Scientist: The target is an ESAT-6-like protein from Segniliparus, or possibly one domain of it: MGDSLGVEPAEMRSVQQLIGGVAEEMRSEFGKLARRGDELAEGWAGTSASKFRPPWEEWKEGCETVIAALEGESGLLGESADEYDQQEGENSQSLARVEPRFNF

The starting design is an 88-residue minibinder: MKRIKEKAEEFEELERELVEEVKKKLPKYSRKSRLALILAVLAYIFRKYQKELFSEAKSPEDFAFIAKEARKFARYVEELRRRIRRLR

Predicted starting complex, target first:
């Protein structure tokens, strides 16, 4: 039984959706960068290409690790919100929320 | 490389500011939800940071720095995920 104080399931779902949106955006943007980096590697020759490719592969793995972690936490938040609703769920109230995108 | 490092410092400062805003605006949320939202903010900053660093990178050494930063961030993200999971 984790912390049970003070958080509405609708707010957990809002955080879930925000995290999922960030993960989705990262998959899209990092996919574009991955293609650009692959093109760059093809344009370099010799020592420059051999210096670039190992860190480039490491970068791609690191980004996938971050995205997968976001997707996992989004899933866990949805499960926690579902557990909370089940404990109160006799009065099934659902609130549709439109999540704002991150803007900076 | 100096430009790249200066950009990294700028994003570290933005990271601190946004994390503090999340902490201030979310006293009503559970610890799990607050940490997960902090993770999302950090990931968003990381995405912008990587895009900005790639726009400045010109050499294999620049990309090696960017890769090292991405690996450090990935380890930080895994640590946050472990903390969130312990809170259940």
């Amino acid at each position: 039984m984790g912390d049970s104080l003070g958080v509405e399931p609708a707010e957990m779902r809002s955080v879930q959706q925000l995290i999922g949106g960030v993960a989705e955006e990262m998959r899209s943007e990092f996919g574009k960068l991955a293609r650009r980096g692959d093109e760059l590697a093809e344009g370099w020759a010799g020592t420059s290409a051999s210096k670039f490719r190992p860190p480039w592969e490491e970068w791609k793995e690191g980004c996938e690790t971050v995205i997968a972690a976001l997707e996992g936490e989004s899933g866990l938040l949805g499960e926690s919100a579902d557990e909370y609703d089940q404990q109160e769920g006799e009065n099934s109230q659902s609130l549709a929320r439109v999540e704002p995108r991150f803007n900076f | 490389m100096k430009r790249i490092k200066e950009k990294a410092e700028e994003f570290e400062e933005l990271e601190r500011e946004l994390v503090e805003e999340v902490k201030k605006k979310l006293p009503k949320y559970s610890r799990k939800s607050r940490l997960a939202l902090i993770l999302a903010v950090l990931a968003y900053i990381f995405r912008k940071y990587q895009k900005e660093l790639f726009s400045e990178a010109k050499s294999p050494e620049d990309f090696a720095f960017i890769a090292k930063e991405a690996r450090k961030f990935a380890r930080y993200v895994e640590e946050l995920r472990r903390r969130i999971r312990r809170l259940r």

Where does it sit?

Colleague: Along a mostly helical, hydrophobic face of the target that includes Val15, Met26, Phe30, Trp59 and Leu70, flanked by glutamates. The binder's second and third helices supply most contacts. Every structure and binding effect here is computed, not measured.

Scientist: With that as the baseline, what about Gln50Met+Leu53Gln in helix 2? Gln50 lies against target Phe30 and hydrogen-bonds to target Trp59; Leu53 has no lasting contact.

Colleague: The pair is predicted to be deleterious. No reliable pose emerges, so contacts cannot explain it.

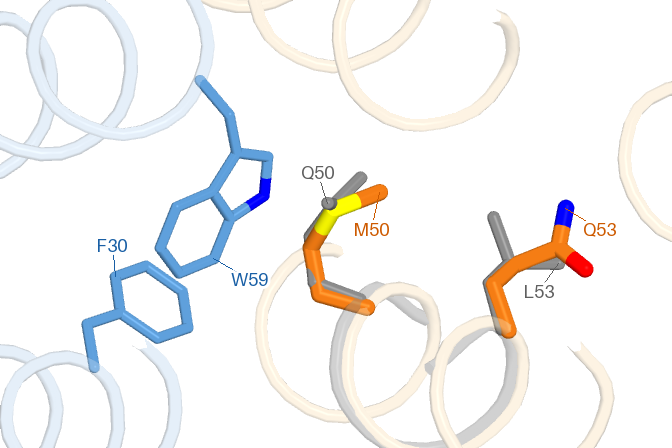
Gln50Met+Leu53Gln near target Phe30 and Trp59, with old side chains gray, new ones orange and target residues blue. The close-ups each come from a single predicted structure, whose polar contacts are dashed; the text follows the consensus of the predictions, so the two can differ.

Scientist: And Ser33Tyr+Arg47His, also in helix 2? Ser33 grazes target Met12, Val15 and Leu77. Arg47 lies across target Met26 and Phe30 and forms a salt bridge with target Glu25.

Colleague: A weaker binder is expected, with uncertain placement. Histidine, shorter and mostly uncharged, may fail to replace that bridge.

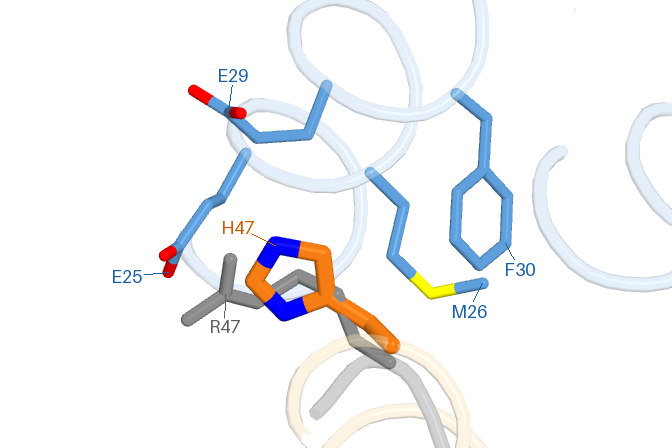
Arg47His near target Glu25, Met26, Glu29 and Phe30.

Scientist: What of Phe63Met+Phe73Tyr in helix 3? Phe63 contacts target Leu40, Trp44 and Phe52, and Phe73 contacts target Val66.

Colleague: Predicted to be neutral, so the baseline stays. Met63 settles against target Phe52 and Trp56, apparently trading one hydrophobic fit for another, while Tyr73 only brushes target Val66.

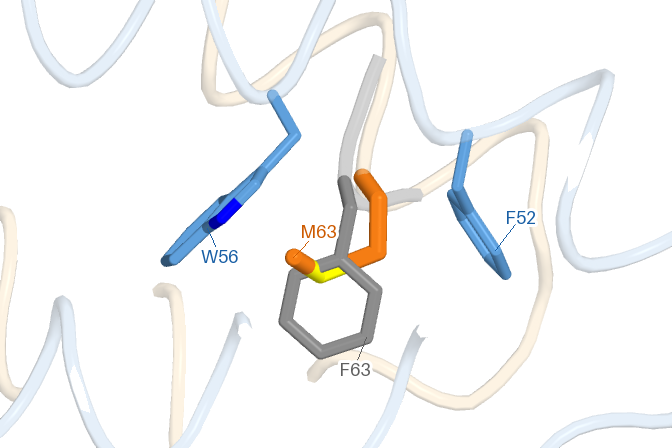
Phe63Met near target Phe52 and Trp56, with the old binder superimposed on the new pose.

Scientist: Suppose we combine Ala43Gly+Gln50Met+Phe63Met? Ala43, in helix 2, rests on target Leu70; the others face the target's aromatics.

Colleague: Little change in binding is expected. Gly43 scarcely reaches the target, but Met50 still contacts target Phe30 and Trp59. Glutamine's hydrogen bond seems dispensable.

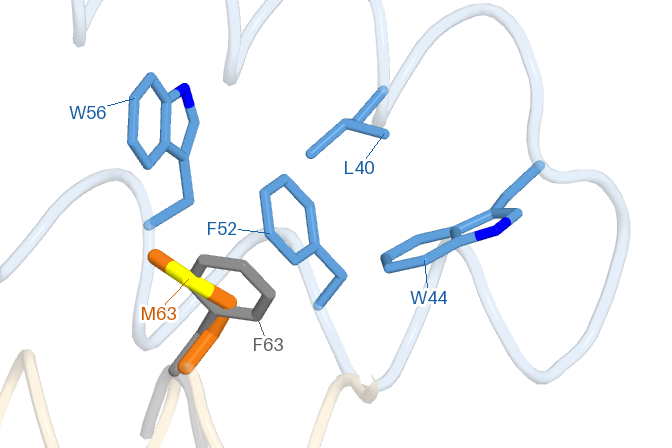
Phe63Met among target Leu40, Trp44, Phe52 and Trp56.

Scientist: How about Ala43Ser+Glu61Asp? Ala43 touches target Leu70, while Glu61, in helix 3, has no steady partner.

Colleague: This design is predicted to be neutral. The pose shifts: Ser43 meets target Met26 and Leu70, while binder Phe46 loses target Met26 and Cys63, perhaps an even exchange.

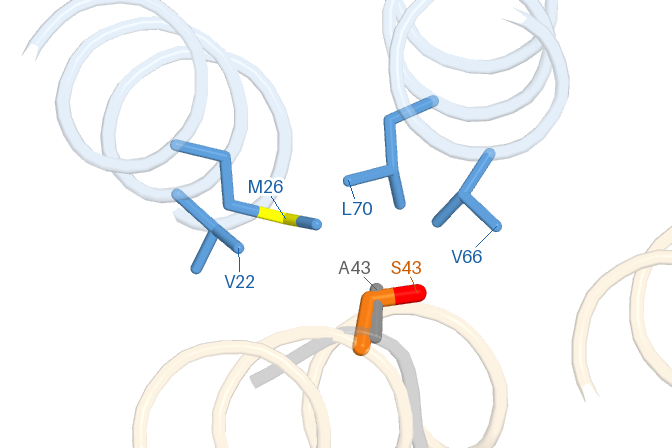
Ala43Ser among target Val22, Met26, Val66 and Leu70.

Scientist: Leu37Phe+Phe63Pro? Leu37, in helix 2, sits on target Val15, and Phe63 on target Leu40, Trp44 and Phe52.

Colleague: Expect a weaker binder, without a dependable pose. Proline could disturb helix 3, though the bulkier Phe37 may contribute.

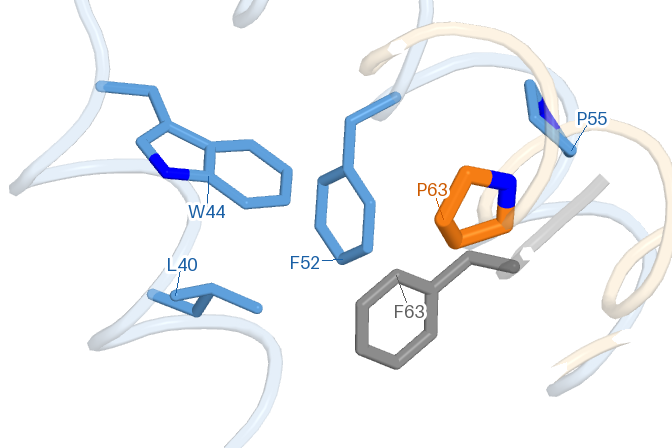
Phe63Pro, superimposed on the earlier pose, near target Leu40, Trp44, Phe52 and Pro55.

Scientist: Take Ala36Phe+Tyr44His in helix 2. Ala36 contacts target Leu77; Tyr44 skims target Val22 and Glu25.

Colleague: Together they are predicted to be deleterious, and the placement is unresolved. A phenyl ring may crowd a space suited to alanine.

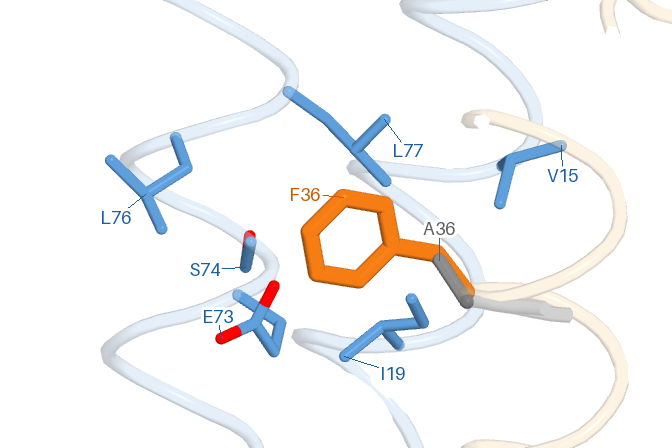
Ala36Phe, superimposed on the earlier pose, near target Glu73, Leu76 and Leu77.

Scientist: What about Leu26Tyr+Tyr29Trp+Gln50Met? In the loop before helix 2, Leu26 has no stable contact and Tyr29 leans on target Glu11. Gln50 meets target Phe30 and Trp59.

Colleague: A much stronger binder is expected, and it becomes the baseline. Trp29 covers target Met12, Val15 and Leu77, Tyr26 grazes target Glu11 and Val15, and Met50 retains target Phe30. The broad indole plausibly buries that hydrophobic patch, though its contribution is not isolated.

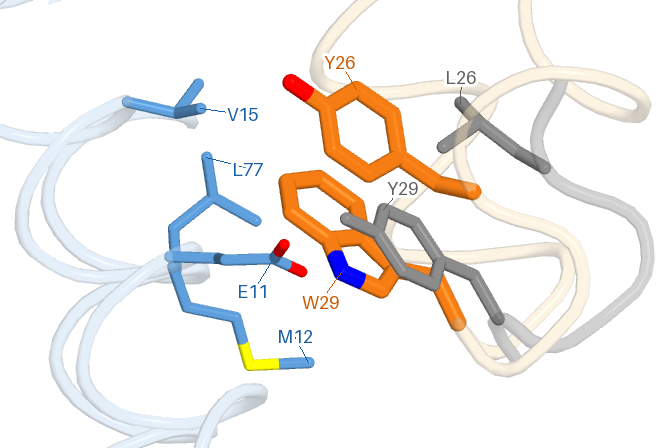
Tyr29Trp and Leu26Tyr near target Glu11, Met12, Val15 and Leu77, with the old binder superimposed on the new pose.

Scientist: From there, Ala36Ser+Phe46Leu in helix 2? Ala36 now touches target Glu73, and Phe46 nestles against target Phe30, Cys63 and Val66.

Colleague: That is predicted to be strongly deleterious, leaving no trustworthy pose. Leucine may underfill the ring's space, although Ser36 could also matter.

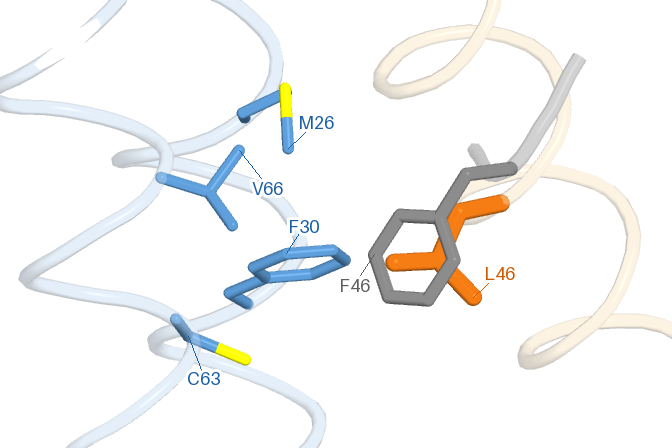
Phe46Leu among target Met26, Phe30, Cys63 and Val66.

Scientist: And Lys32Tyr+Arg47Lys in the same helix? Lys32 contacts target Leu76; Arg47 contacts target Met26 and pairs with target Glu25 and Glu29.

Colleague: These mutations are predicted to be beneficial and join the baseline. Tyr32 lies on target Met12 and Leu77. Lys47 keeps the salt bridge to target Glu25 and also reaches target Phe30. The likely gain is more hydrophobic coverage with the charge preserved.

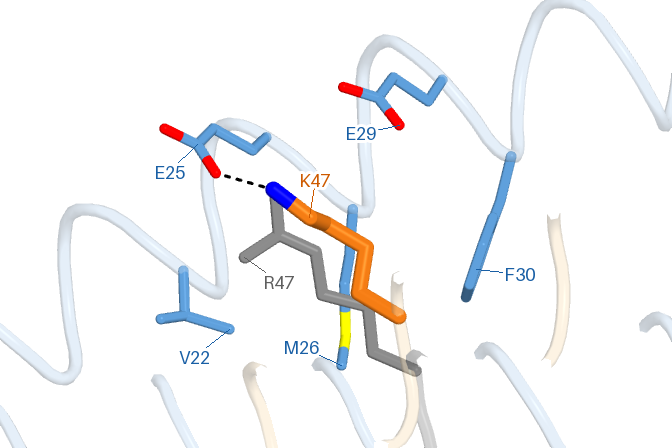
Arg47Lys near target Glu25, Met26, Glu29 and Phe30.

Scientist: Consider Phe54Arg+Ile84Ala. Phe54, in helix 2, fits against target Leu33, Trp56 and Trp59. Ile84, in helix 3, touches target Glu73.

Colleague: A far weaker binder is expected, with no credible pose. Arginine probably brings charge into a greasy cluster, while alanine offers less packing surface.

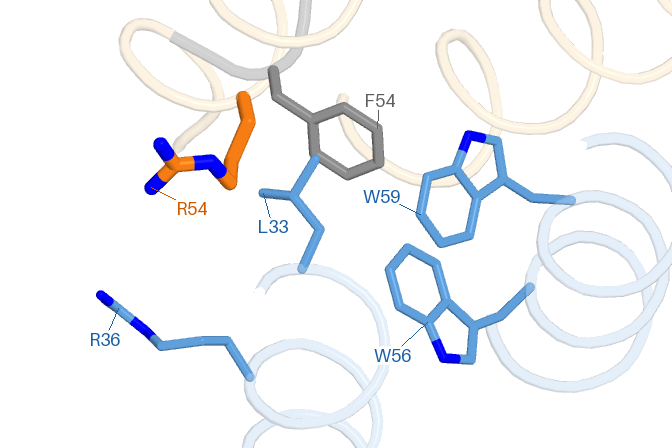
Phe54Arg near target Leu33, Arg36, Trp56 and Trp59.

Scientist: Tyr44Trp+Phe63Lys? Tyr44 just brushes target Val22, and Phe63 now contacts target Phe52 and Trp56.

Colleague: The predicted effect is strongly deleterious, and the docking is uncertain. Burying lysine's charge among aromatics could be costly, as could the added bulk at binder position 44.

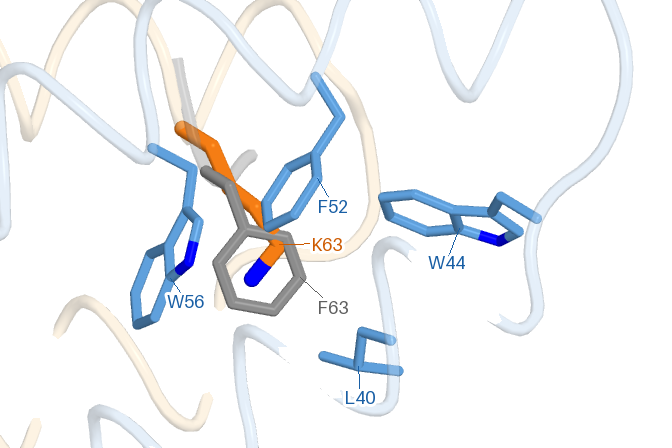
Phe63Lys among target Leu40, Trp44, Phe52 and Trp56.

Scientist: What happens with Ser33Thr+Leu37Val? Ser33 now hydrogen-bonds to target Glu11, and Leu37 lightly touches target Val15 and Leu18.

Colleague: This design is expected to be a much weaker binder. Val37 contacts target Val15, but Thr33 hardly does, and the hydrogen bonds from binder positions 30 and 33 to target Glu11 vanish. Both newcomers are beta-branched, which may also strain helix 2.

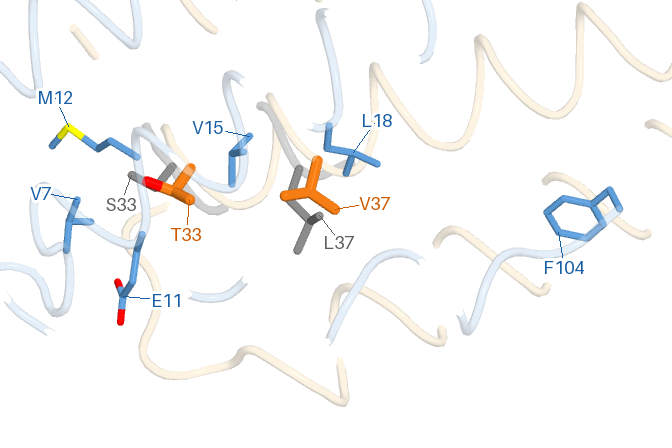
Ser33Thr+Leu37Val near target Glu11, Met12, Val15 and Leu18.

Scientist: And Ser33Leu+Phe63Met? Again Ser33 bonds to target Glu11, and Phe63 lies on target Phe52 and Trp56.

Colleague: The pair is predicted to be beneficial, giving a new baseline. Binder Leu33 covers target Glu11, Met12 and Val15, and Met63 adds target Pro55 and Trp59. The same hydrogen bonds disappear, so hydrophobic packing apparently compensates. Met63 appeared in neutral designs before, which points toward the leucine without proving it.

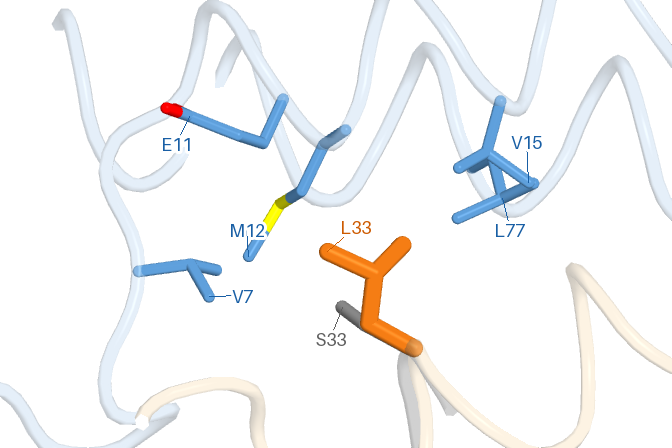
Ser33Leu near target Val7, Glu11, Met12, Val15 and Leu77.

Scientist: How does Ile4Leu+Phe54Met fare? Ile4, in helix 1, has no steady contact; Phe54 meets target Leu33, Trp56 and Trp59.

Colleague: It is expected to be a weaker binder. Met54 keeps all those partners, so contacts do not explain the drop. A rigid ring may simply fit better.

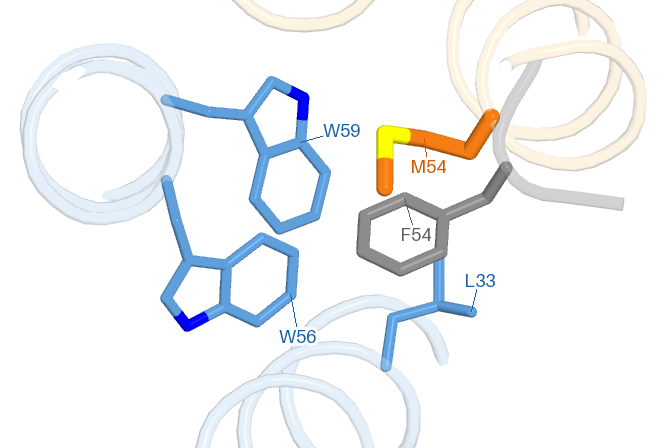
Phe54Met against target Leu33, Trp56 and Trp59.

Scientist: Phe46Leu+Glu78Leu? Phe46 contacts target Met26, Phe30 and Val66, while Glu78, in helix 3, rests on target Thr65.

Colleague: Strongly deleterious, the prediction says. Leu78 keeps target Thr65, but Leu46 only grazes target Met26. Both designs containing Phe46Leu fall sharply, suggesting this hollow needs the larger ring.

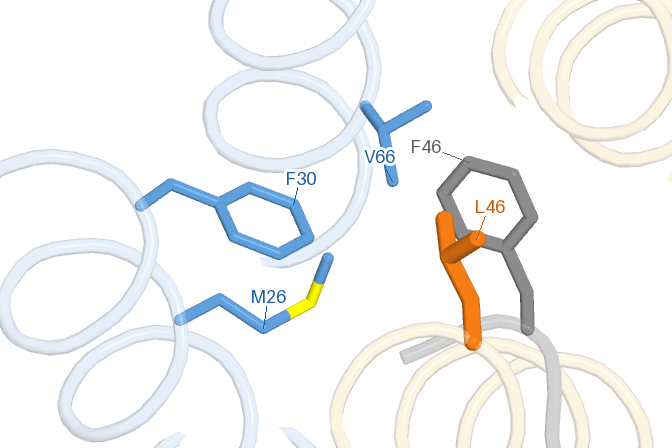
Phe46Leu near target Met26, Phe30 and Val66.

Scientist: What about Leu14Arg+Ala43Gly? Leu14, in helix 1, has no regular target partner, and Ala43 sits on target Leu70.

Colleague: A weaker binder is expected. Arg14 gains no contact, and Gly43 has only slight ones. Glycine was tolerated in an earlier combination, so the cause may be this baseline's fit or Arg14 disturbing the binder's fold.

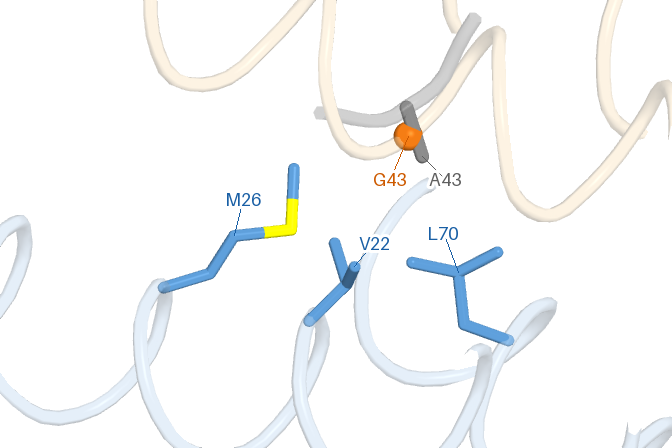
Ala43Gly near target Val22, Met26 and Leu70.

Scientist: And Ala70Gly+Arg88Glu? Ala70, in helix 3, skims target Trp59 and Gly62. The terminal Arg88 touches target Leu76, pairs with target Glu79 and hydrogen-bonds to target Ser80.

Colleague: The combination is predicted to be deleterious. Gly70 loses touch, and Glu88 keeps only the hydrogen bond. Reversing the charge beside an acidic patch probably hurts, and glycine may loosen the helix.

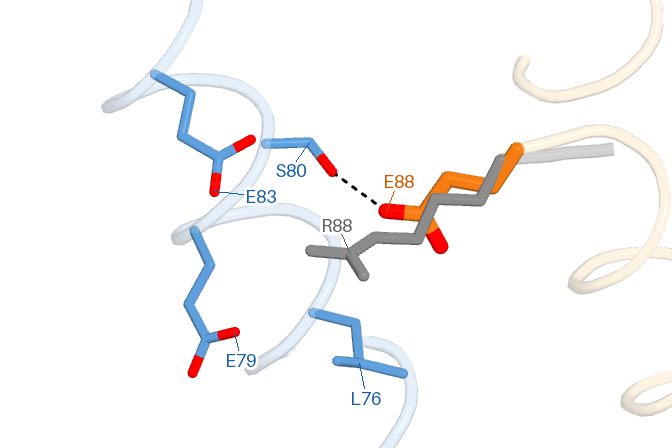
Arg88Glu near target Leu76, Glu79, Ser80 and Glu83.

Scientist: Lys24Arg+Lys68Arg, in helices 1 and 3? Neither lysine contacts the target consistently.

Colleague: They are predicted to be neutral, leaving the baseline unchanged. The arginines preserve charge and find no steady partners either.

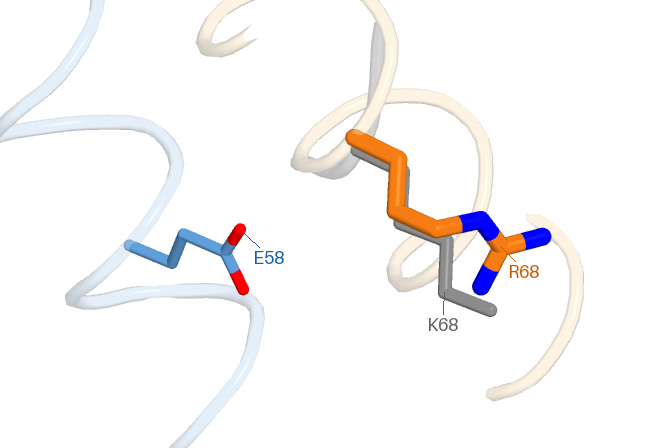
Lys68Arg near target Glu58.

Scientist: Which design comes out best?

Colleague: The one carrying Leu26Tyr+Tyr29Trp+Lys32Tyr+Ser33Leu+Arg47Lys+Gln50Met+Phe63Met. It is expected to be a far stronger binder than the start, with a confidently modelled interface: MKRIKEKAEEFEELERELVEEVKKKYPKWSRYLRLALILAVLAYIFKKYMKELFSEAKSPEDMAFIAKEARKFARYVEELRRRIRRLR

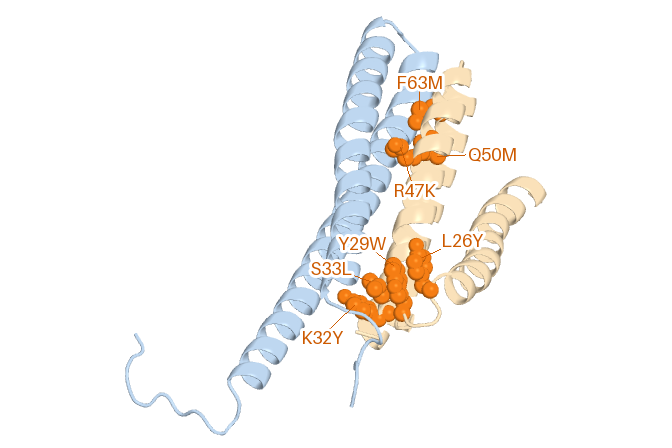
The final complex, target pale blue and binder pale orange, with side chains that differ from the start as orange spheres.

Scientist: So what does this target want?

Colleague: The predictions favor broad hydrophobic coverage with positive charges at the edges, though the mutations came in groups, so individual roles are inferred. Binder Trp29, Tyr32 and Leu33 cover the patch around target Met12, Val15 and Leu77. Phenylalanine suits binder position 46, against target Met26, Phe30 and Val66, and position 54, against target Trp56 and Trp59. Methionine fits binder positions 50 and 63, and alanine positions 36 and 43. Binder Lys47, Lys51, Arg71, Arg81 and Arg88 pair with target Glu25, Glu29, Glu58, Glu73 and Glu79, respectively.

The predictions disfavor replacing either anchoring phenylalanine, putting charge or proline into the aromatic cluster, adding bulk at binder position 36, beta-branching at 33 and 37 together, and placing an acid at 88.